Engineer: The target is the molecular chaperone HtpG from Flavobacteriales: MTKEDEEKLKPVFEGLVSKDKFVVQFESMSETDVPMMITQSEFMRRMKEQQAMGGGGMNFMGNMPEMFNLVVNANHPLTSQILGEKSKKAQKNLAKQATDLALLAQGMLKGEELTAFIKRSVGLLSQEK

The starting design is an 89-residue minibinder: GDDDLDEEFDFAEVVLAALERRARDRGARVRRAEYRAETPAAQYRLLRRRLRKAKDPEEREALRLMLIFALGDFQEALGRFREAIEAAR

Computed backbone of the complex, before any changes:
């Protein structure tokens, strides 16, 4: 996947997550790895490790702001499928389903969002050819 | 202060743009290093937006510290990006 292709996809995924909590990142992972995953930023991990070790100069009183990466696998067939969707609505819907799977895997898809995901999933299964 | 961090970040973004112009058609390793520099820049910009909106003093302090870390990561990644470009010559 070219850099131009990634620049086309980046806004699609950025429109699906909170811009205040997520940075969209592309990575060239294996075709058989997950299509998308949620990770915590490297410095957030280091800051949490310092805090757990007794505050080596960083003391956040336990109320550290959350920030995550939505990592999109540039080599996964699903990512290419999303890129190739000609309808913006279909592209957004497919990207939404894939993003929600990543959130679900991290236990981050809850309440109304989880209910909506399940409803969409049932709808997709009911339309299966 | 905050202005000093933003000035350092703005300079680092100028460096990123210059390196991106040099990175054109340099292969997958250079592209990977480019992505890894772009990520902490995006993280810095996100945190800056949150800091501008935050009212809670403890949250503001945490965001300032996160900005310092994100800038450090950005600067380190820029060094690696430059090295990747030079190695591909």
């Amino acid at each position: 996947m070219t850099k131009e292709d990634e620049e086309k996809l980046k806004p699609v995924f950025e429109g699906l997550v909170s811009k205040d909590k997520f940075v969209v990142q592309f990575e060239s992972m294996s075709e058989t790895d997950v299509p998308m995953m949620i990770t915590q930023s490297e410095f957030m991990r280091r800051m949490k490790e310092q805090q757990a070790m007794g505050g080596g100069g960083m003391n956040f009183m336990g109320n550290m702001p959350e920030m995550f990466n939505l990592v999109v696998n540039a080599n996964h067939p699903l990512t290419s499928q999303i890129l190739g969707e000609k309808s913006k609505k279909a592209q957004k819907n497919l990207a939404k389903q894939a993003t929600d799977l990543a959130l679900l895997a991290q236990g981050m898809l809850k309440g109304e969002e989880l209910t909506a995901f399940i409803k969409r999933s049932v709808g997709l299964l009911s339309q299966e050819k | 202060g905050d202005d000093d961090l933003d000035e350092e970040f703005d300079f680092a973004e100028v460096v990123l743009a210059a390196l991106e112009r040099r990175a054109r058609d340099r292969g997958a390793r250079v592209r990977r290093a480019e992505y890894r520099a772009e990520t902490p820049a995006a993280q810095y910009r996100l945190l800056r937006r949150r800091l501008r909106k935050a009212k809670d003093p403890e949250e503001r302090e945490a965001l300032r510290l996160m900005l310092i870390f994100a800038l450090g990561d950005f600067q380190e990644a820029l060094g690696r990006f430059r090295e990747a470009i030079e190695a591909a010559r």

How does it sit?

Analyst: Its second and third helices form the interface. Binder Leu46, Leu47, Met66 and Phe69 cover a hydrophobic patch around target Phe43, Met47 and Met67, with salt bridges at the edges. Every structure and binding verdict here comes from computation, not experiment.

Engineer: Take R36Y/E38L/L47S/E58K. Binder Arg36 and Glu38 pair with target Glu27 and Lys3, Leu47 rests on target Phe43 and Met67, and Glu58 grazes target Met61.

Analyst: Predicted affinity falls sharply, and no reliable pose emerges. Losing two salt bridges and a hydrophobic contact could explain it, but the mutations cannot be judged separately.

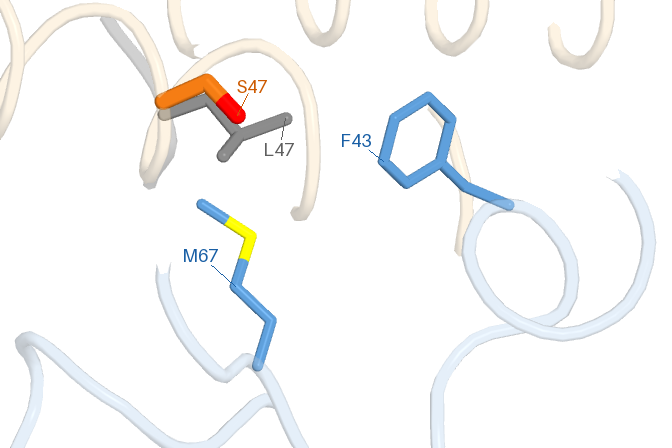
L47S beside target Phe43 and Met67, with the old side chain gray, the new one orange and target residues blue. Only one of the repeated predictions is pictured each time, with dashes for its possible hydrogen bonds; the text follows the consensus of the predictions, so the two can differ.

Engineer: What about R50H? The arginine hydrogen-bonds to the backbone of target Asp20 and Glu66.

Analyst: There is a large fall in predicted affinity, with no convincing pose. In this setting, the shorter histidine may be unable to bridge those backbone groups.

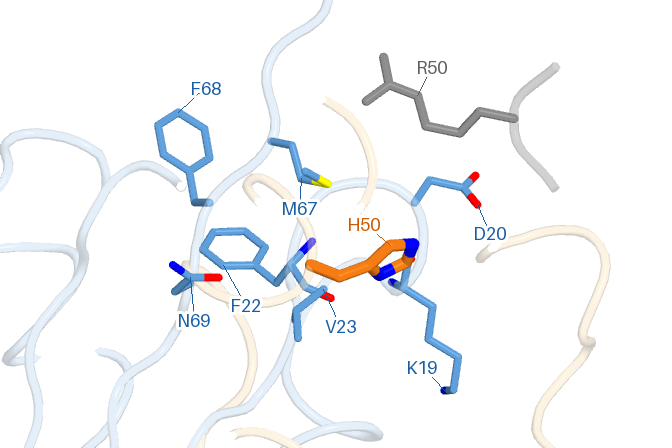
R50H laid onto the earlier pose, near target Asp20 and Met67.

Engineer: And A70T, where alanine lies against target Phe43?

Analyst: Predicted affinity holds about level. Threonine only brushes that ring and binder Met66 loses target Met47, apparently at little cost. The parent sequence stays.

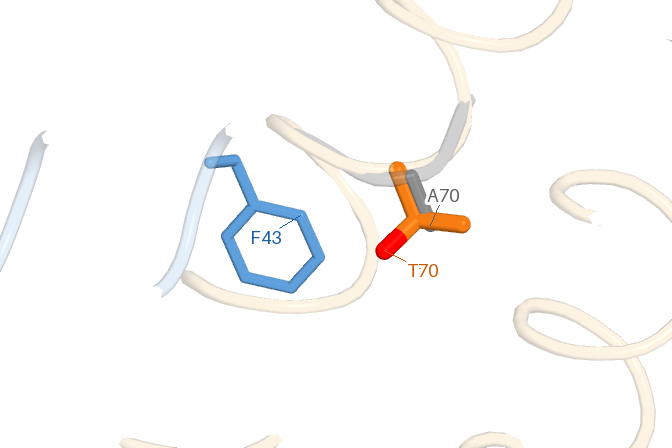
A70T beside target Phe43.

Engineer: A42V enlarges an alanine touching target Val23.

Analyst: Predicted affinity falls steeply. Valine keeps that contact, but binder Thr39 loses target Gln25, suggesting that the branched side chain disturbs how the helix sits.

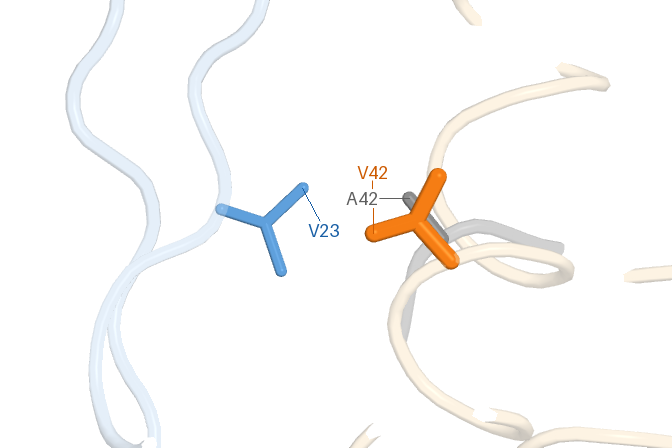
A42V beside target Val23.

Engineer: Consider R32L/R50Q/L63G/F69M. The original residues respectively contact target Glu27, the Asp20 and Glu66 backbone, Pro65, and the Phe43 patch.

Analyst: The mutant falls far behind in predicted affinity and cannot be placed reliably. It sheds two charges and some hydrophobic bulk, any of which might matter.

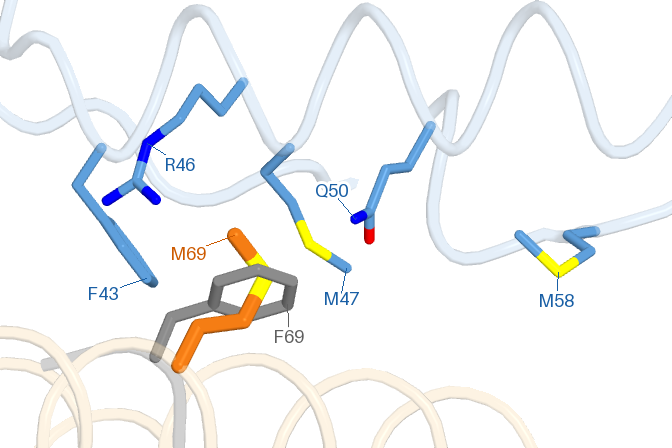
F69M near target Phe43, Met47 and Met58.

Engineer: E34N/R49N/R50D/L63I alters a salt bridge to target Lys3, backbone bonds to target Lys19, Asp20 and Glu66, and packing against target Pro65.

Analyst: Predicted affinity falls heavily, leaving the pose uncertain. Repulsion between the new aspartate and target Asp20 is one possible contributor.

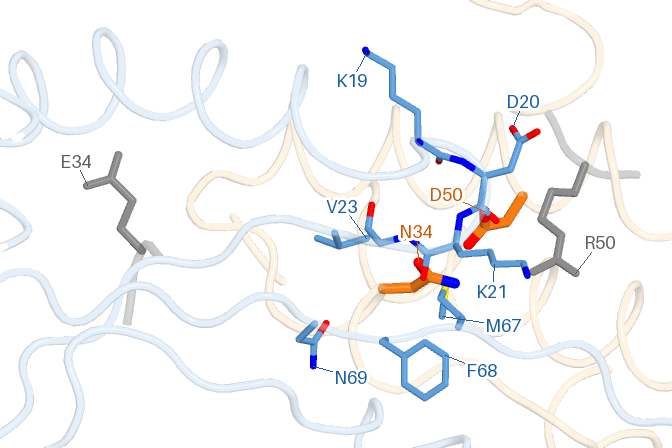
R50D and E34N laid onto the earlier pose, with target Lys19, Asp20 and Met67.

Engineer: How about E38R/A62Q/L65Y/A70D? Those positions meet target Lys3, Pro65, Met58 and Phe43, respectively.

Analyst: A large fall in predicted affinity follows, without a dependable pose. Arginine facing lysine and aspartate facing an aromatic ring both look unfavorable, though neither is isolated.

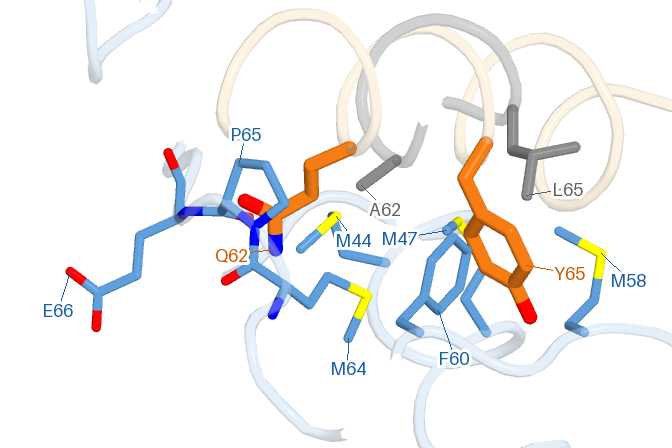
L65Y and A62Q laid onto the earlier pose, near target Met58 and Pro65.

Engineer: K53Q replaces a lysine paired with target Asp20.

Analyst: Predicted affinity hardly moves. Glutamine finds no steady partner, so this salt bridge seems dispensable, as water-exposed ones often are. The parent sequence is still the starting design.

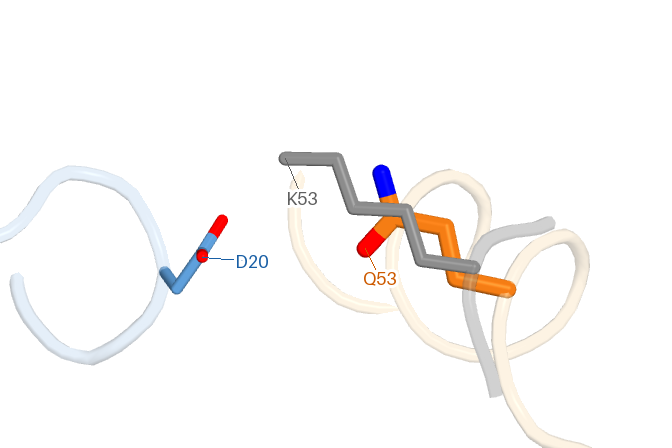
K53Q near target Asp20.

Engineer: What of E58G? That glutamate only skims target Met61.

Analyst: Predicted affinity rises, and this becomes the parent sequence. Glycine makes no lasting target contact, so the contacts do not explain the gain.

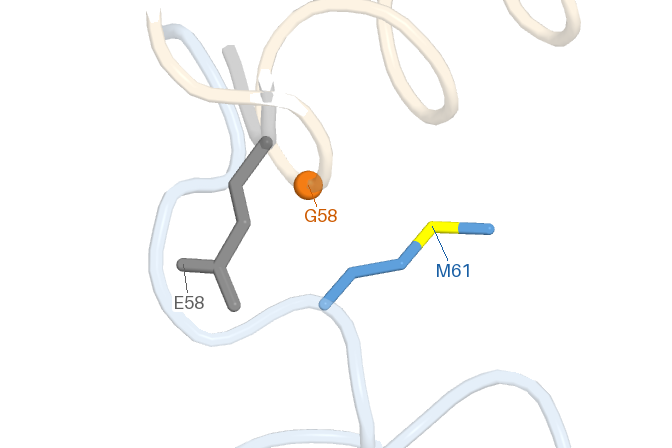
E58G near target Met61.

Engineer: L46M changes a leucine nestled against target Asp20, Lys21, Phe22 and Met67.

Analyst: Predicted affinity falls. Methionine touches the same residues, so the cause is unclear; its greater flexibility may be a cost when it gains no new partners.

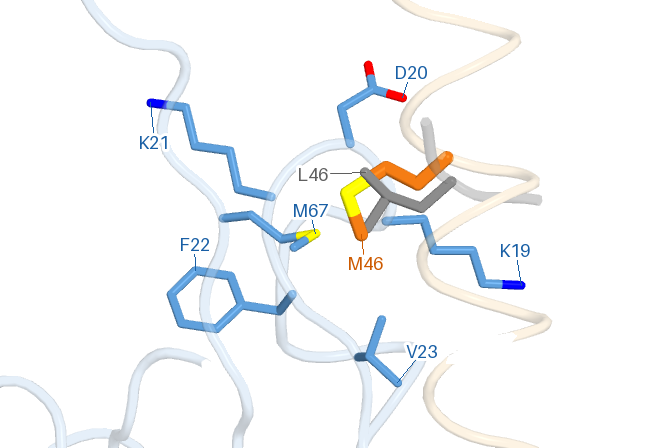
L46M among target Asp20, Lys21, Phe22 and Met67.

Engineer: And Y35N? The tyrosine leans on target Glu6 and hydrogen-bonds to it.

Analyst: This brings a rise in predicted affinity and joins E58G in the parent sequence. Asparagine keeps the hydrogen bond, suggesting that this charged edge needs a polar partner more than a ring.

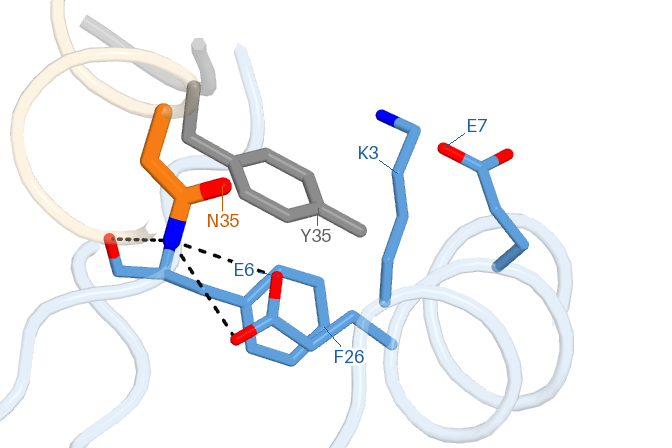
Y35N near target Lys3 and Glu6.

Engineer: A42G removes the methyl group touching target Val23.

Analyst: Predicted affinity falls a long way, and no trustworthy pose remains. Glycine offers less packing and tends to loosen helices. Given the valine result, alanine appears to be a close fit.

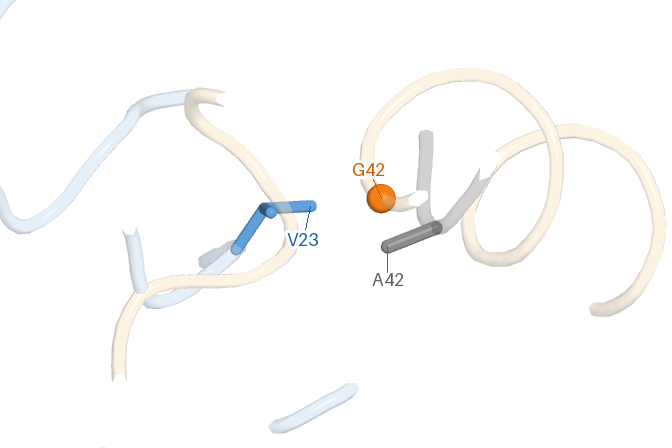
A42G laid onto the earlier pose, beside target Val23.

Engineer: What does A70T do in this parent sequence, where alanine still meets target Phe43?

Analyst: Predicted affinity is essentially unchanged, and the mutation is not kept. Threonine has no stable contact and binder Phe69 loses target Met47. The alanine's packing probably contributes little.

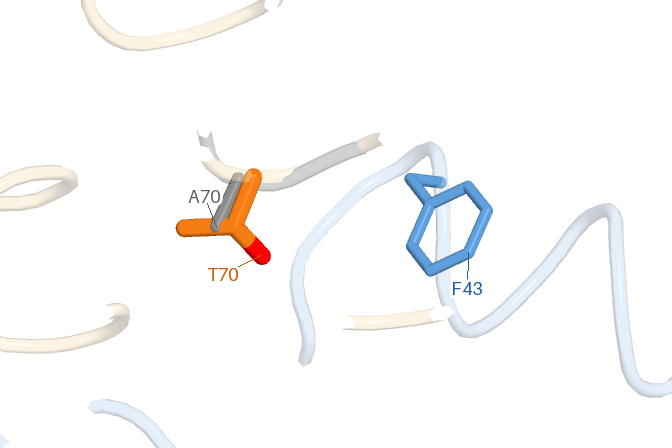
A70T near target Phe43.

Engineer: Now L46M/R50H/E59L/F69W. Binder Leu46 and Arg50 sit around target Asp20, Glu59 grazes target Pro65, and Phe69 covers target Phe43 and Met47.

Analyst: Predicted affinity rises, and all four enter the parent sequence. Binder Met46 trades target Phe22 for Val23 and Phe43. Binder His50 keeps the backbone bond to target Asp20 and lies against target Pro65 and Met67. Binder Leu59 reaches target Met64, while the tryptophan spans target Phe43, Arg46, Met47 and Gln50. Polar contacts shift too, with binder Glu38 gaining a salt bridge to target Lys10.

Broader hydrophobic coverage is a plausible reason. L46M and R50H each lower predicted affinity alone, so their value seems to depend on the surrounding residues.

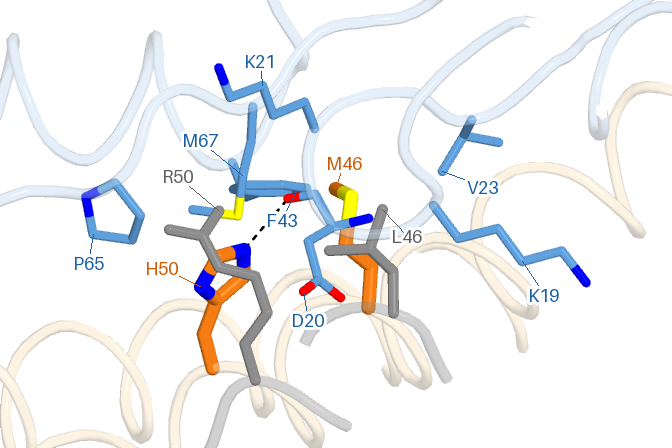
L46M and R50H among target Asp20, Val23, Phe43 and Met67.

Engineer: Then R31I/R36H/L59N/A62G. The arginines form salt bridges with target Glu6 and Glu27, while the leucine and alanine touch target Met64 and Met47.

Analyst: The fall in predicted affinity is large. Binder Ile31 and His36 lack steady contacts, and Asn35 loses its hydrogen bonds. Binder Asn59 shifts to target Phe60 and Asn63, and the glycine makes only glancing contact. The lost polar network may contribute, but no single mutation can be blamed.

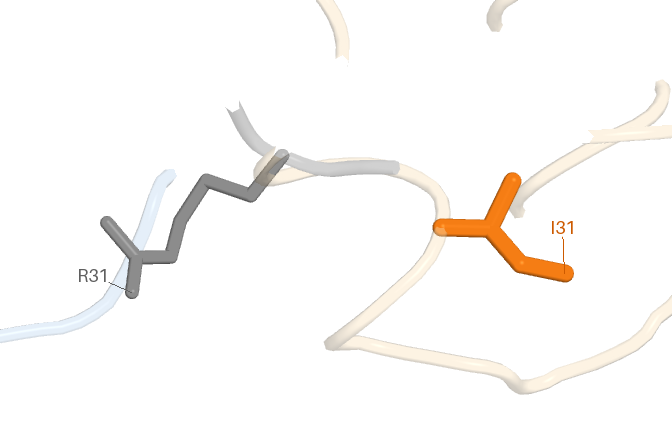
R31I with the old binder laid onto the new pose and no target residue close enough to draw.

Engineer: R32Q changes an arginine that now has no consistent target partner.

Analyst: Predicted affinity stays much the same, so arginine remains. Glutamine hydrogen-bonds to target Glu27 and binder Thr39 regains target Gln25, but these contacts apparently add little.

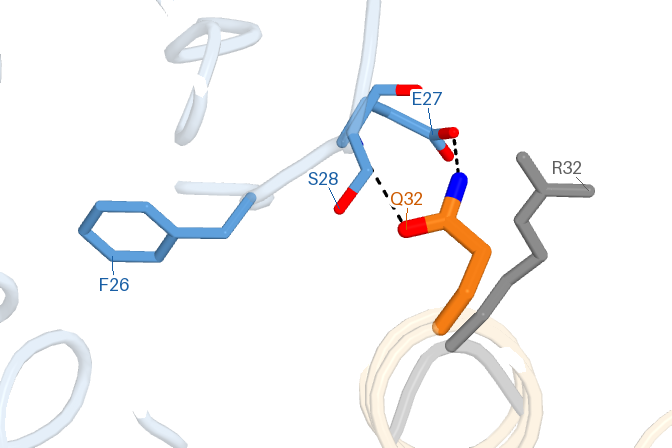
R32Q near target Phe26, Glu27 and Ser28.

Engineer: H50R restores arginine where histidine touches target Asp20, Pro65 and Met67.

Analyst: Predicted affinity falls sharply. Arginine recovers the backbone bond to target Glu66 but loses target Met67, while binder Leu59 and Ala62 lose target Met64 and Met47. Histidine therefore matters in this background, perhaps by allowing the third helix to settle differently.

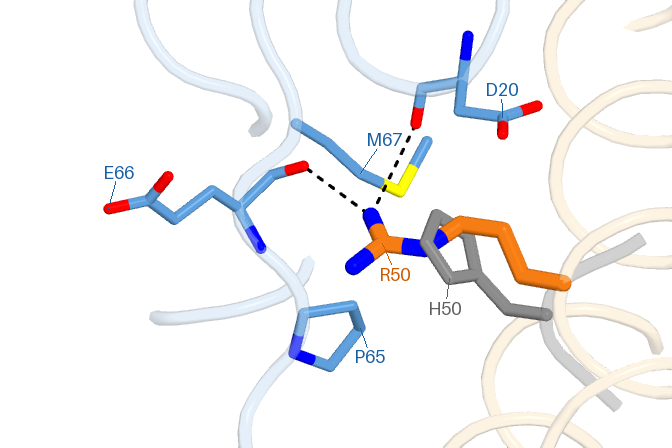
H50R among target Asp20, Pro65, Glu66 and Met67.

Engineer: Which design is best overall?

Analyst: The Y35N/L46M/R50H/E58G/E59L/F69W mutant, with a confidently modelled interface and predicted affinity far above the start: GDDDLDEEFDFAEVVLAALERRARDRGARVRRAENRAETPAAQYRMLRRHLRKAKDPGLREALRLMLIWALGDFQEALGRFREAIEAAR

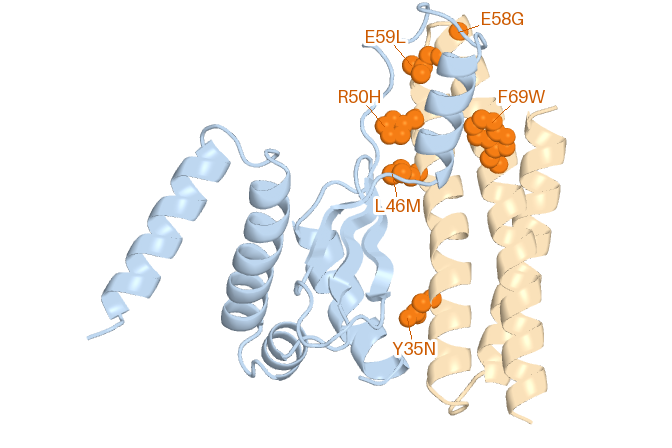
The final complex, with the target pale blue, the binder pale orange and side chains that differ from the start as orange spheres.

Engineer: So what does this target want from a binder?

Analyst: The predictions favor hydrophobic cover over target Phe43, Met47, Met64 and Met67, supplied by binder Met46, Leu47, Leu59, Met66 and Trp69, with His50 holding the backbone of target Asp20. Binder positions 46, 50, 59 and 69 are best treated as a set. Alanine is preferred at 42, a small hydrogen-bonding asparagine at 35, and glycine over glutamate at 58.

At the edges, the favored design keeps salt bridges from binder Arg31, Arg36, Glu38 and Asp73, though none is tested alone. Binder positions 32 and 53 tolerate glutamine, and 70 tolerates threonine. The predictions argue against resizing Ala42, introducing Met46 or His50 in isolation, or stripping several charged and hydrophobic contacts at once.